# Shaping a nanobody against a Listeria DUF2577 protein

The target is a DUF2577 domain-containing protein from Listeria.

Target sequence: MKKQIQSIVKGVLNSEVLADFVPGEILNIAPLSVKINDNDKLILSGEQVQITEGFMERGPVEGDRVLCARLKGGQLFVVLDRLI

Starting nanobody, numbered sequentially along the chain: DVQLVESGGGLVQPGGSLRLSCAASGFTSRTGIMGWFRQAPGKEREFIGAIILRSGRTYYAVSEKGRFTISRDNSKNTLYLQMNSLRPEDTAVYYCAAPGRRTFSLDKVGGFDYWGQGTLVTVSS

The two are predicted to dock like this:
Amino acid sequence: MKKQIQSIVKGVLNSEVLADFVPGEILNIAPLSVKINDNDKLILSGEQVQITEGFMERGPVEGDRVLCARLKGGQLFVVLDRLI
Amino acid sequence: DVQLVESGGGLVQPGGSLRLSCAASGFTSRTGIMGWFRQAPGKEREFIGAIILRSGRTYYAVSEKGRFTISRDNSKNTLYLQMNSLRPEDTAVYYCAAPGRRTFSLDKVGGFDYWGQGTLVTVSS
Repeated sequence: MKKQIQSIVKGVLNSEVLADFVPGEILNIAPLSVKINDNDKLILSGEQVQITEGFMERGPVEGDRVLCARLKGGQLFVVLDRLI
Repeated sequence: DVQLVESGGGLVQPGGSLRLSCAASGFTSRTGIMGWFRQAPGKEREFIGAIILRSGRTYYAVSEKGRFTISRDNSKNTLYLQMNSLRPEDTAVYYCAAPGRRTFSLDKVGGFDYWGQGTLVTVSS
């Protein structure tokens, strides 16, 4: 009974597309490449990652620690701004 | 509306230099960033580099080997691309571009909404 309920709850949560915020590090600007959660195996590039116009105008550089929005179940990440 | 017009293309010998210009007008838009792209025959349009107009900070494609330099006029209405040590593989139509959306990636054609008509550069003996 308890395990069947837990399985149903996990199934519902997995079917929802939730957004959240994750820290990252800019590895390169052009092409845009970002390492997520200080994890060398979670490097995003290409169509998976974008940057806001406002942050771009402030002159981001390689090594910047950044806050990212994770959207569309992880299909898109948007680099929002530099973290201090 | 934003209009971009490239100029300065032409025929140049290998090892030569050429300076391209991009005249920008009609700015009621938020175009504080401009980029250069090129498209060789039979290939997709590829990113060269970009500049932040306010600060003059430049970004170049990782494949760029330092032969090209992006600059701007202090009036901020003209973007330049200085090309040195030109090779036959640099033969392409060169485009300037500006973004029109709030989020984008500098190295992606889809991140730019405003484009010039292009200027042809031919590098040949």

All structures and binding changes described here are computed predictions, not measurements.

## Round 1: I33→P + F104→Y

The binder's I33, in CDR1, rests on target M56 and E57. Its F104, in CDR3, lies against target E53 and M56 and shares a backbone hydrogen bond with I51. Placed in the starting design, the swaps shift predicted binding unfavorably and are dropped. No reliable bound arrangement emerges. Proline may strain the backbone, or the tyrosine hydroxyl may fit poorly.

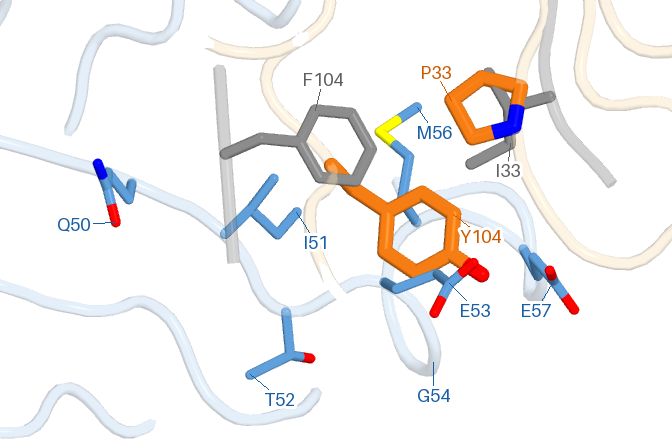
F104→Y + I33→P, overlaid on the earlier pose, with old side chains gray, new ones orange and target residues, including I51, E53 and M56, blue. These views use one predicted model apiece and draw its polar contacts as dashes; some don't hold up in repeat predictions, and the text doesn't count them.

## Round 2: G32→H + I52→V + F104→L + L106→F

Binder G32 (CDR1) grazes target E57, which binder I52 (CDR2) meets more fully. In CDR3, F104 and L106 both touch target M56. In brief, the prediction is much worse, and the starting design stays. The variant has no dependable placement, perhaps because reshaping several hydrophobic side chains at once spoils the fit to the target's helix.

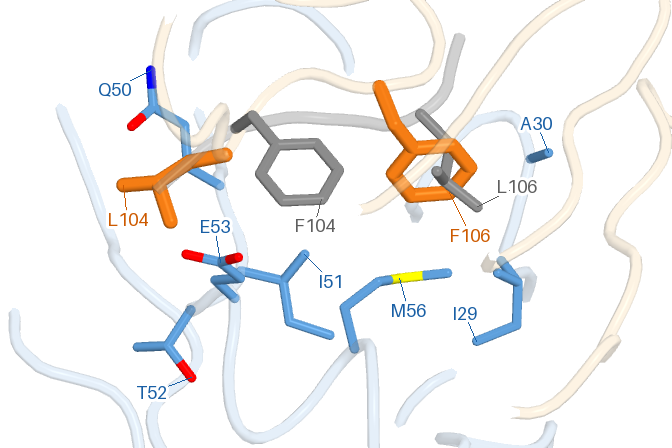
F104→L + L106→F beside target I29, I51, E53 and M56.

## Round 3: R54→K

R54, in the binder's CDR2, only brushes target E57. The predicted outcome is no real change in binding, so arginine stays. Lysine makes no lasting contact, although binder T103 now touches target I51. The swap preserves the charge of a peripheral side chain, which probably explains its neutrality.

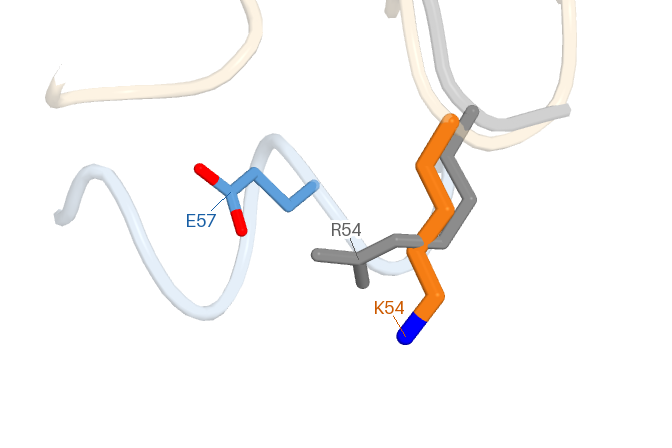
R54→K beside target E57.

## Round 4: R30→S + I33→V + R54→K + R57→S

Binder R30 (CDR1) skims target E53 and E57, while binder I33 meets target M56 and E57. In CDR2, R54 brushes target E57 and R57 rests on target G59. The model says the swaps weaken the interface, and none is kept. Without a trustworthy pose the cause is unclear, though losing two positive charges near an acidic helix may contribute.

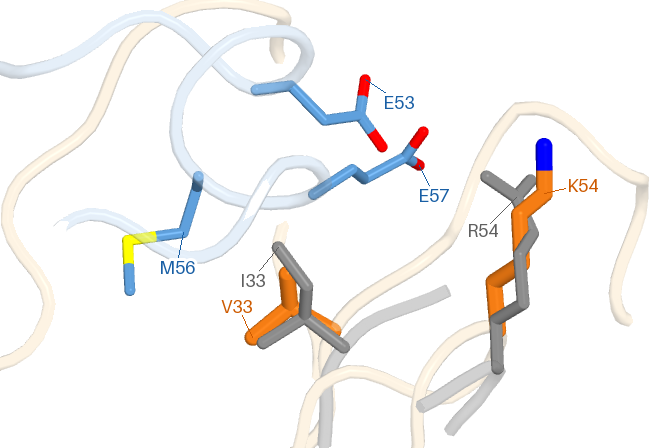
I33→V + R54→K beside target E53, M56 and E57.

## Round 5: Y59→W

The binder's Y59, in CDR2, sits against target I29 and M56 and hydrogen-bonds to the backbone of P60. Placed in the best design so far, tryptophan shifts predicted binding sharply for the worse and is discarded. The complex no longer takes a well-defined form. The larger ring lacks tyrosine's hydroxyl and probably cannot reproduce its blend of packing and hydrogen bonding.

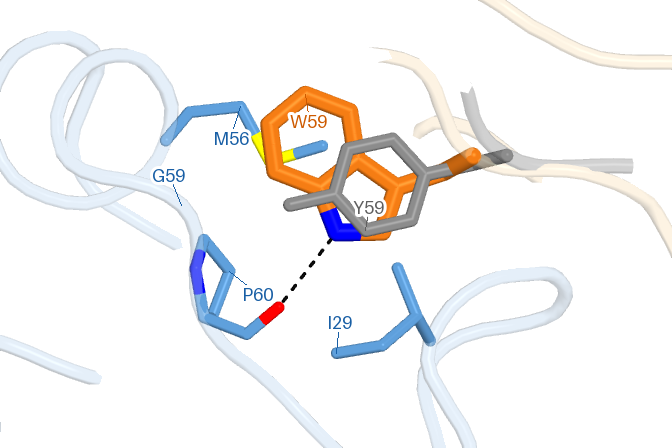
Y59→W beside target I29, M56, G59 and P60.

## Round 6: G110→S

G110, in the binder's CDR3, has no persistent contact with the target. In a word, the prediction is better, and serine is carried forward. It has no stable target contact either. Elsewhere, binder D107 gains packing on target A30, and binder V62 loses it on target P31. These contacts do not explain the gain, though replacing a flexible glycine may steady the loop.

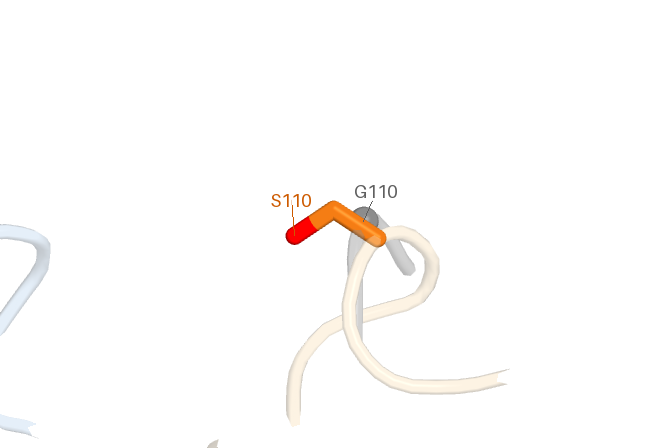
G110→S, with no target residue near enough to be drawn.

## Round 7: R57→P + P99→A + F104→Y + K108→M

Binder R57 lies on target G59. In CDR3, P99 grazes target E53, F104 engages target I51, E53 and M56, and K108 touches target G46. The outcome is a large loss of predicted binding, and the set is dropped. No credible pose remains to show why. F104→Y also figures in the loss of round 1, which makes it a suspect, but neither round isolates it.

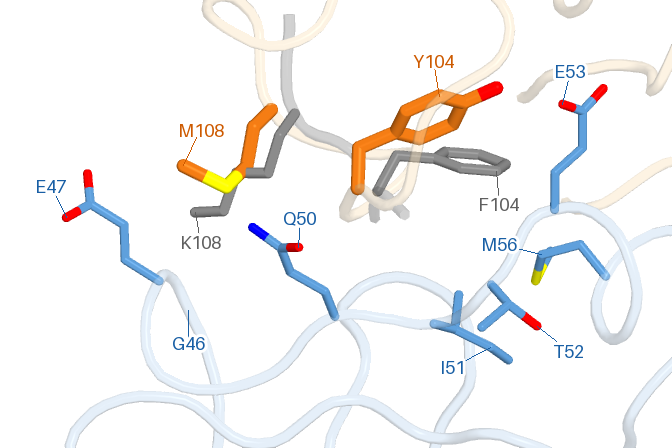
F104→Y + K108→M beside target G46, I51, E53 and M56.

## Round 8: G32→K + R102→P + K108→L

Binder G32 brushes target E57. In CDR3, R102 now only skims target I51 and E53, and K108 rests on target G46. The model says the swaps strengthen the interface, and all three are kept.

The new K32 forms a salt bridge with target E57, P102 shares a backbone hydrogen bond with target E53, and L108 covers target G46 and E47. Binder V62 and D107 gain bonds to the target backbone at A30 and L32, while binder S105 loses one at V49. Charge pairing, a stiffer loop and broader packing could each contribute.

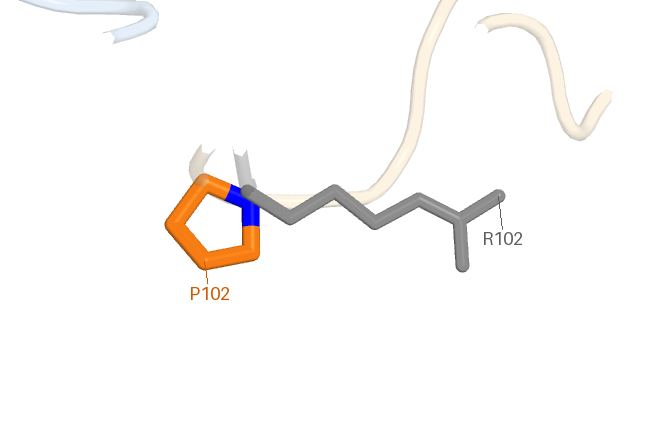
R102→P, with no target residue near enough to be drawn.

## Round 9: I52→T + R101→S

Binder I52 leans on target E57, and R101, in CDR3, grazes target E53. Placed in the best design so far, the pair shifts predicted binding favorably and is retained.

T52 reaches both target M56 and E57, while S101 stays marginal. The backbones of binder K32 and I33 now bond to target E53, although the K32 salt bridge and binder Y59's bond to target P60 disappear. The smaller, more polar threonine may let the loops settle against the helix, but its share of the gain is unknown.

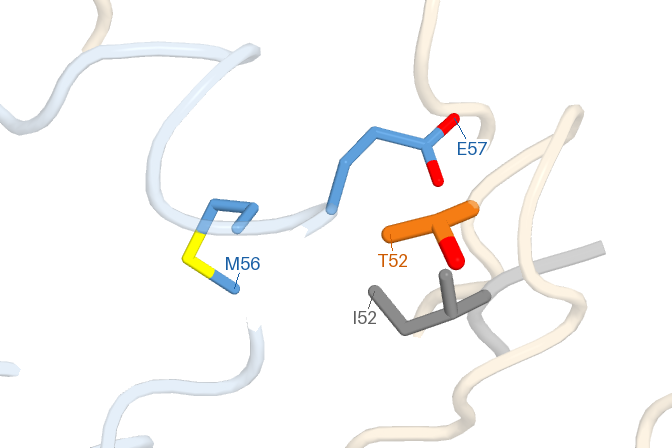
I52→T beside target M56 and E57.

## Round 10: I33→V + R54→Y + T103→V + S105→N

Binder I33 meets target E53 and M56, and binder R54 bonds through its backbone to target E57. In CDR3, T103 bonds to target Q50 and touches T52 and V78, while S105 bonds to the backbone of target V49. The computed verdict, in a word, is better, and all four swaps go forward.

V33 preserves the old contacts, and Y54 adds packing on target E57. V103 lies against target Q50 and V78, while N105 takes over the bond to Q50 and keeps the one to V49. Added packing with a replacement hydrogen bond is a plausible cause.

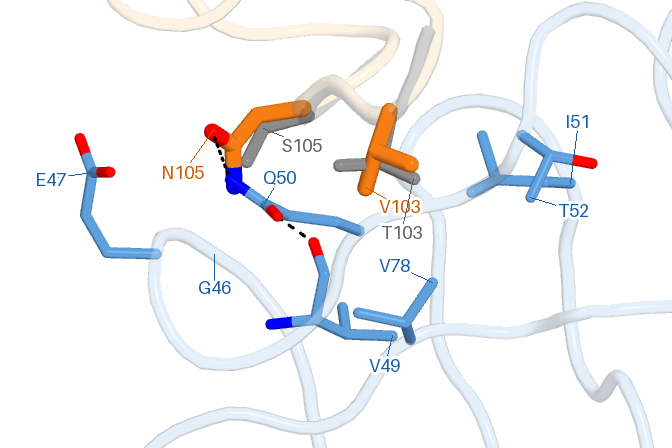
T103→V + S105→N beside target V49, Q50, T52 and V78.

## Round 11: S55→T

S55, in the binder's CDR2, hydrogen-bonds to target E57 through both backbone and side chain. The outcome is no real change in predicted binding, and serine stays. Threonine makes the same bonds, suggesting that the hydroxyl serves equally well and the extra methyl adds little.

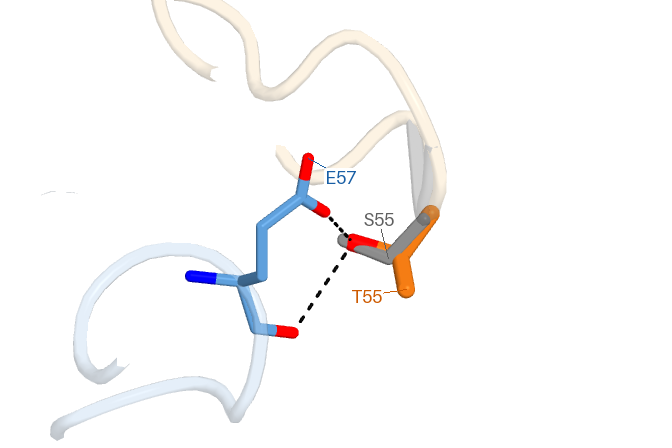
S55→T beside target E57.

## Round 12: Y54→M

Binder Y54 lies against target E57 and bonds to it through the backbone. The model says methionine leaves the interface intact, and tyrosine is retained. M54 reproduces both contacts, so an aromatic ring seems unnecessary here.

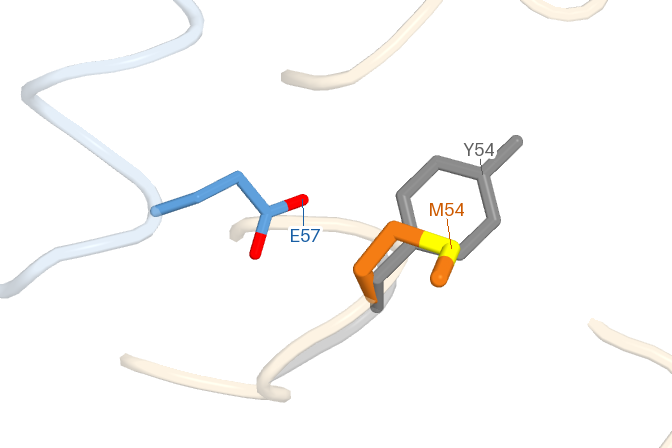
Y54→M beside target E57.

## Round 13: L108→Y

Binder L108 covers G46 and E47 in a target loop. Placed in the best design so far, tyrosine shifts predicted binding very unfavorably, so leucine stays. Y108 touches the same residues, and binder N105 gains contacts with target E47. However, the binder's framework F47 leaves target A30, and its D107 loses the bond to target L32. The bulky ring may lever the binder away from that second loop.

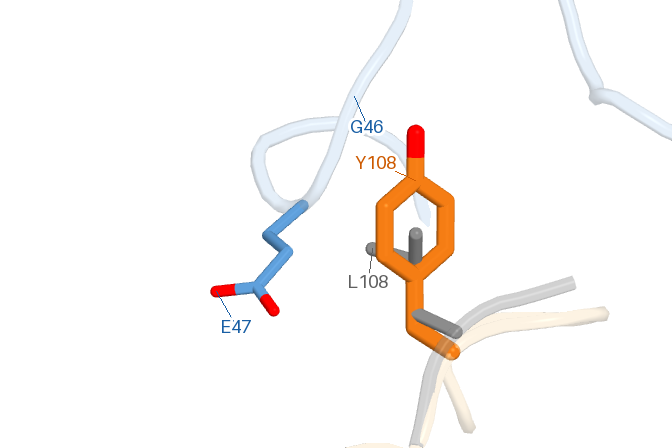
L108→Y beside target G46 and E47.

## Round 14: S55→Y + Y59→W + L106→I

Binder S55 bonds to target E57. Binder Y59 now touches target I29, M56 and P60 and bonds to the M56 backbone, while binder L106 meets target I29 and M56. In a word, the prediction is worse, and the swaps are set aside.

Y55 and W59 both pack against the target but lose their predecessors' side-chain hydrogen bonds. I106 trades target I29 for A30, and binder V62 parts from target A30 and P31. Extra bulk apparently fails to repay the lost polar contacts.

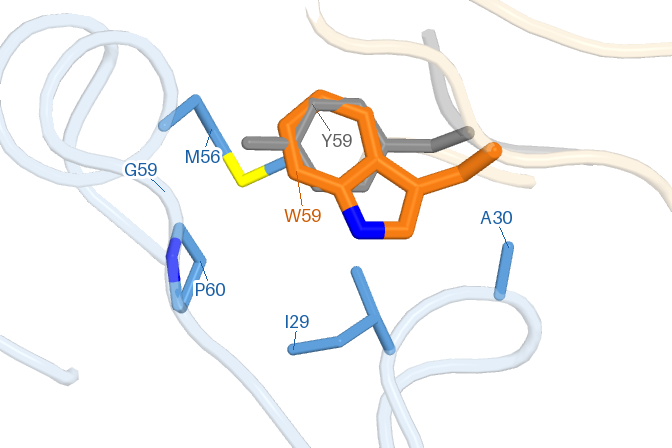
Y59→W beside target I29, A30, M56, G59 and P60.

## Round 15: K32→A + S110→Y

Binder K32 stretches along target E53, G54 and E57, with a backbone bond to E53. Binder S110 by now bonds to target E47. The outcome is a large loss of predicted binding, and neither swap is kept.

Y110 still bonds to target E47 and adds packing. A32 merely touches target E53, and neighboring binder V33 loses its hold on target E53 and M56. This points to a loosened CDR1, without clearing Y110.

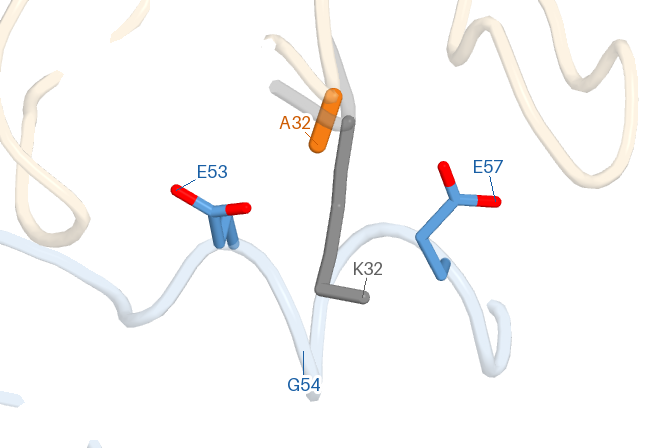
K32→A beside target E53, G54 and E57.

## Round 16: K32→R

Binder K32 again starts out against target E53, G54 and E57. The model says arginine leaves the interface about as strong, and lysine stays. R32 gives up target G54 but keeps the backbone bond to E53 and the packing on E53 and E57. Either long, positive side chain appears to suit this acidic surface.

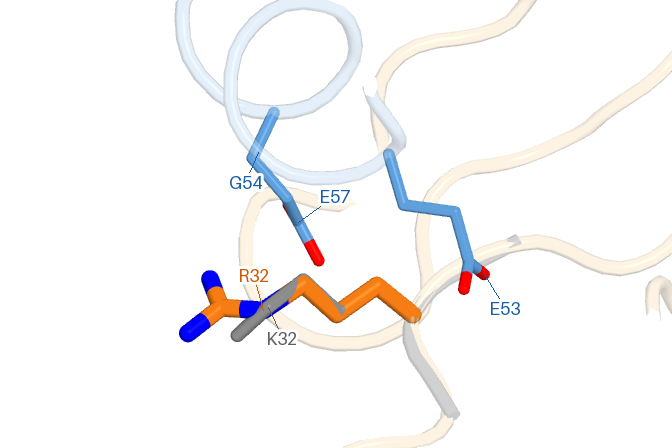
K32→R beside target E53, G54 and E57.

## Round 17: K32→G + Y54→R + R57→A + P102→T

Binder K32 and Y54 both lie against target E57. Binder R57 bonds to that residue's backbone and rests on target R58 and G59, while binder P102 pairs with the backbone of target E53. Placed in the best design so far, the swaps shift predicted binding steeply downward and are dropped.

G32, R54 and T102 keep their backbone bonds, but the first two lose their packing, A57 makes no lasting contact, and binder V33 releases target E53. Backbone bonds probably cannot compensate for so much lost side-chain contact.

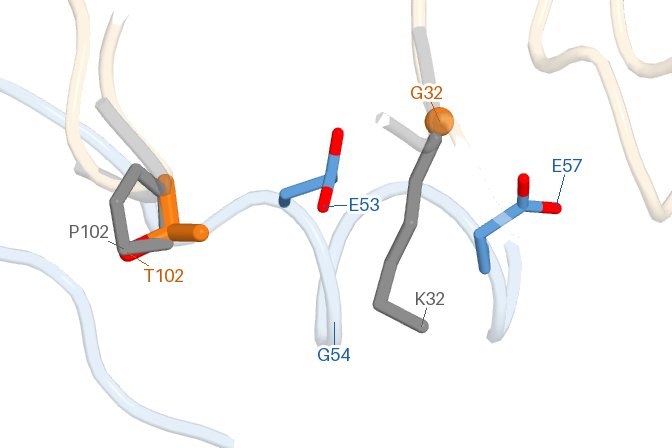
K32→G + P102→T beside target E53, G54 and E57.

## Round 18: N105→F

Binder N105 touches target Q50 and hydrogen-bonds to it and to the V49 backbone. The prediction, in a word, is better, and phenylalanine is kept. F105 gives up both bonds but spreads across target E47, V49, Q50 and L76. Covering this partly hydrophobic patch is likely worth more than polar bonds that water can also supply.

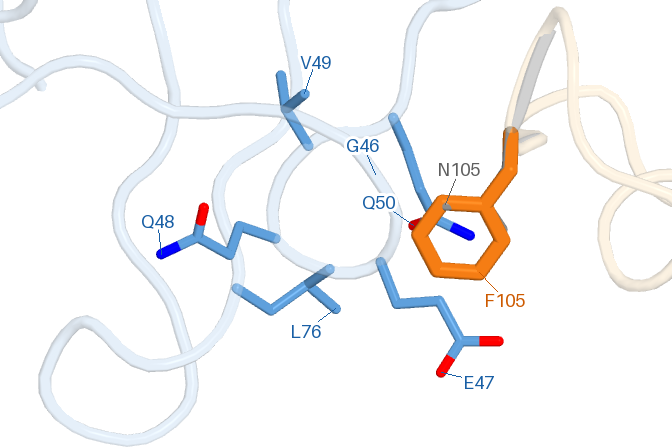
N105→F beside target E47, V49, Q50 and L76.

## The final design

The best design overall combines G32→K + I33→V + I52→T + R54→Y + R101→S + R102→P + T103→V + S105→F + K108→L + G110→S. It is predicted to bind far better than the starting nanobody, with a confidently modelled interface.

Final sequence: DVQLVESGGGLVQPGGSLRLSCAASGFTSRTKVMGWFRQAPGKEREFIGAITLYSGRTYYAVSEKGRFTISRDNSKNTLYLQMNSLRPEDTAVYYCAAPGSPVFFLDLVSGFDYWGQGTLVTVSS

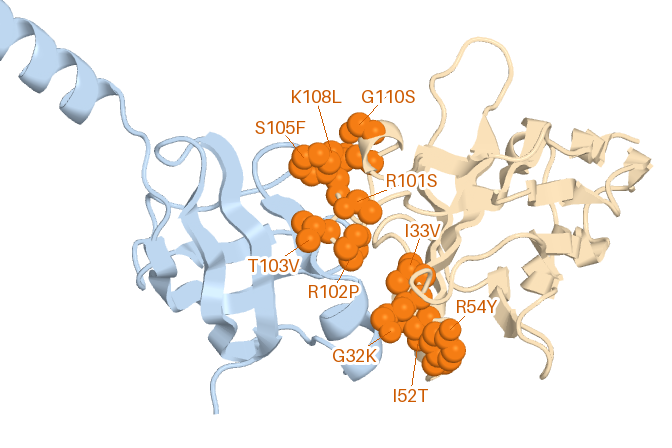
The whole final complex, with the target pale blue, the binder pale orange and side chains that differ from the start as orange spheres.

## What this target wants from a binder

The predictions favor a binder that surrounds the target's helical E53, M56 and E57. On the binder, that means a long, positive side chain at 32, a small hydroxyl-bearing one at 55, and tyrosine or methionine at 54. Binder V33, Y59, F104 and L106 enclose target M56, with Y59 also supplying a hydrogen bond. Binder T52, R57 and P102 fit this surface too, though none is tested alone.

Along the target's strands and the adjoining loop, the predictions favor hydrophobic CDR3 side chains: phenylalanine at 105 and, from combined swaps, valine at 103 and leucine at 108. Serine is preferred to glycine at binder position 110.

They disfavor tryptophan at binder position 59, tyrosine at 108, and combinations that shorten K32 or replace F104. Added bulk appears useful where it covers new surface and leaves the rest of the interface in place, including the contacts of binder F47, V62 and D107 with the target's A30–L32 loop.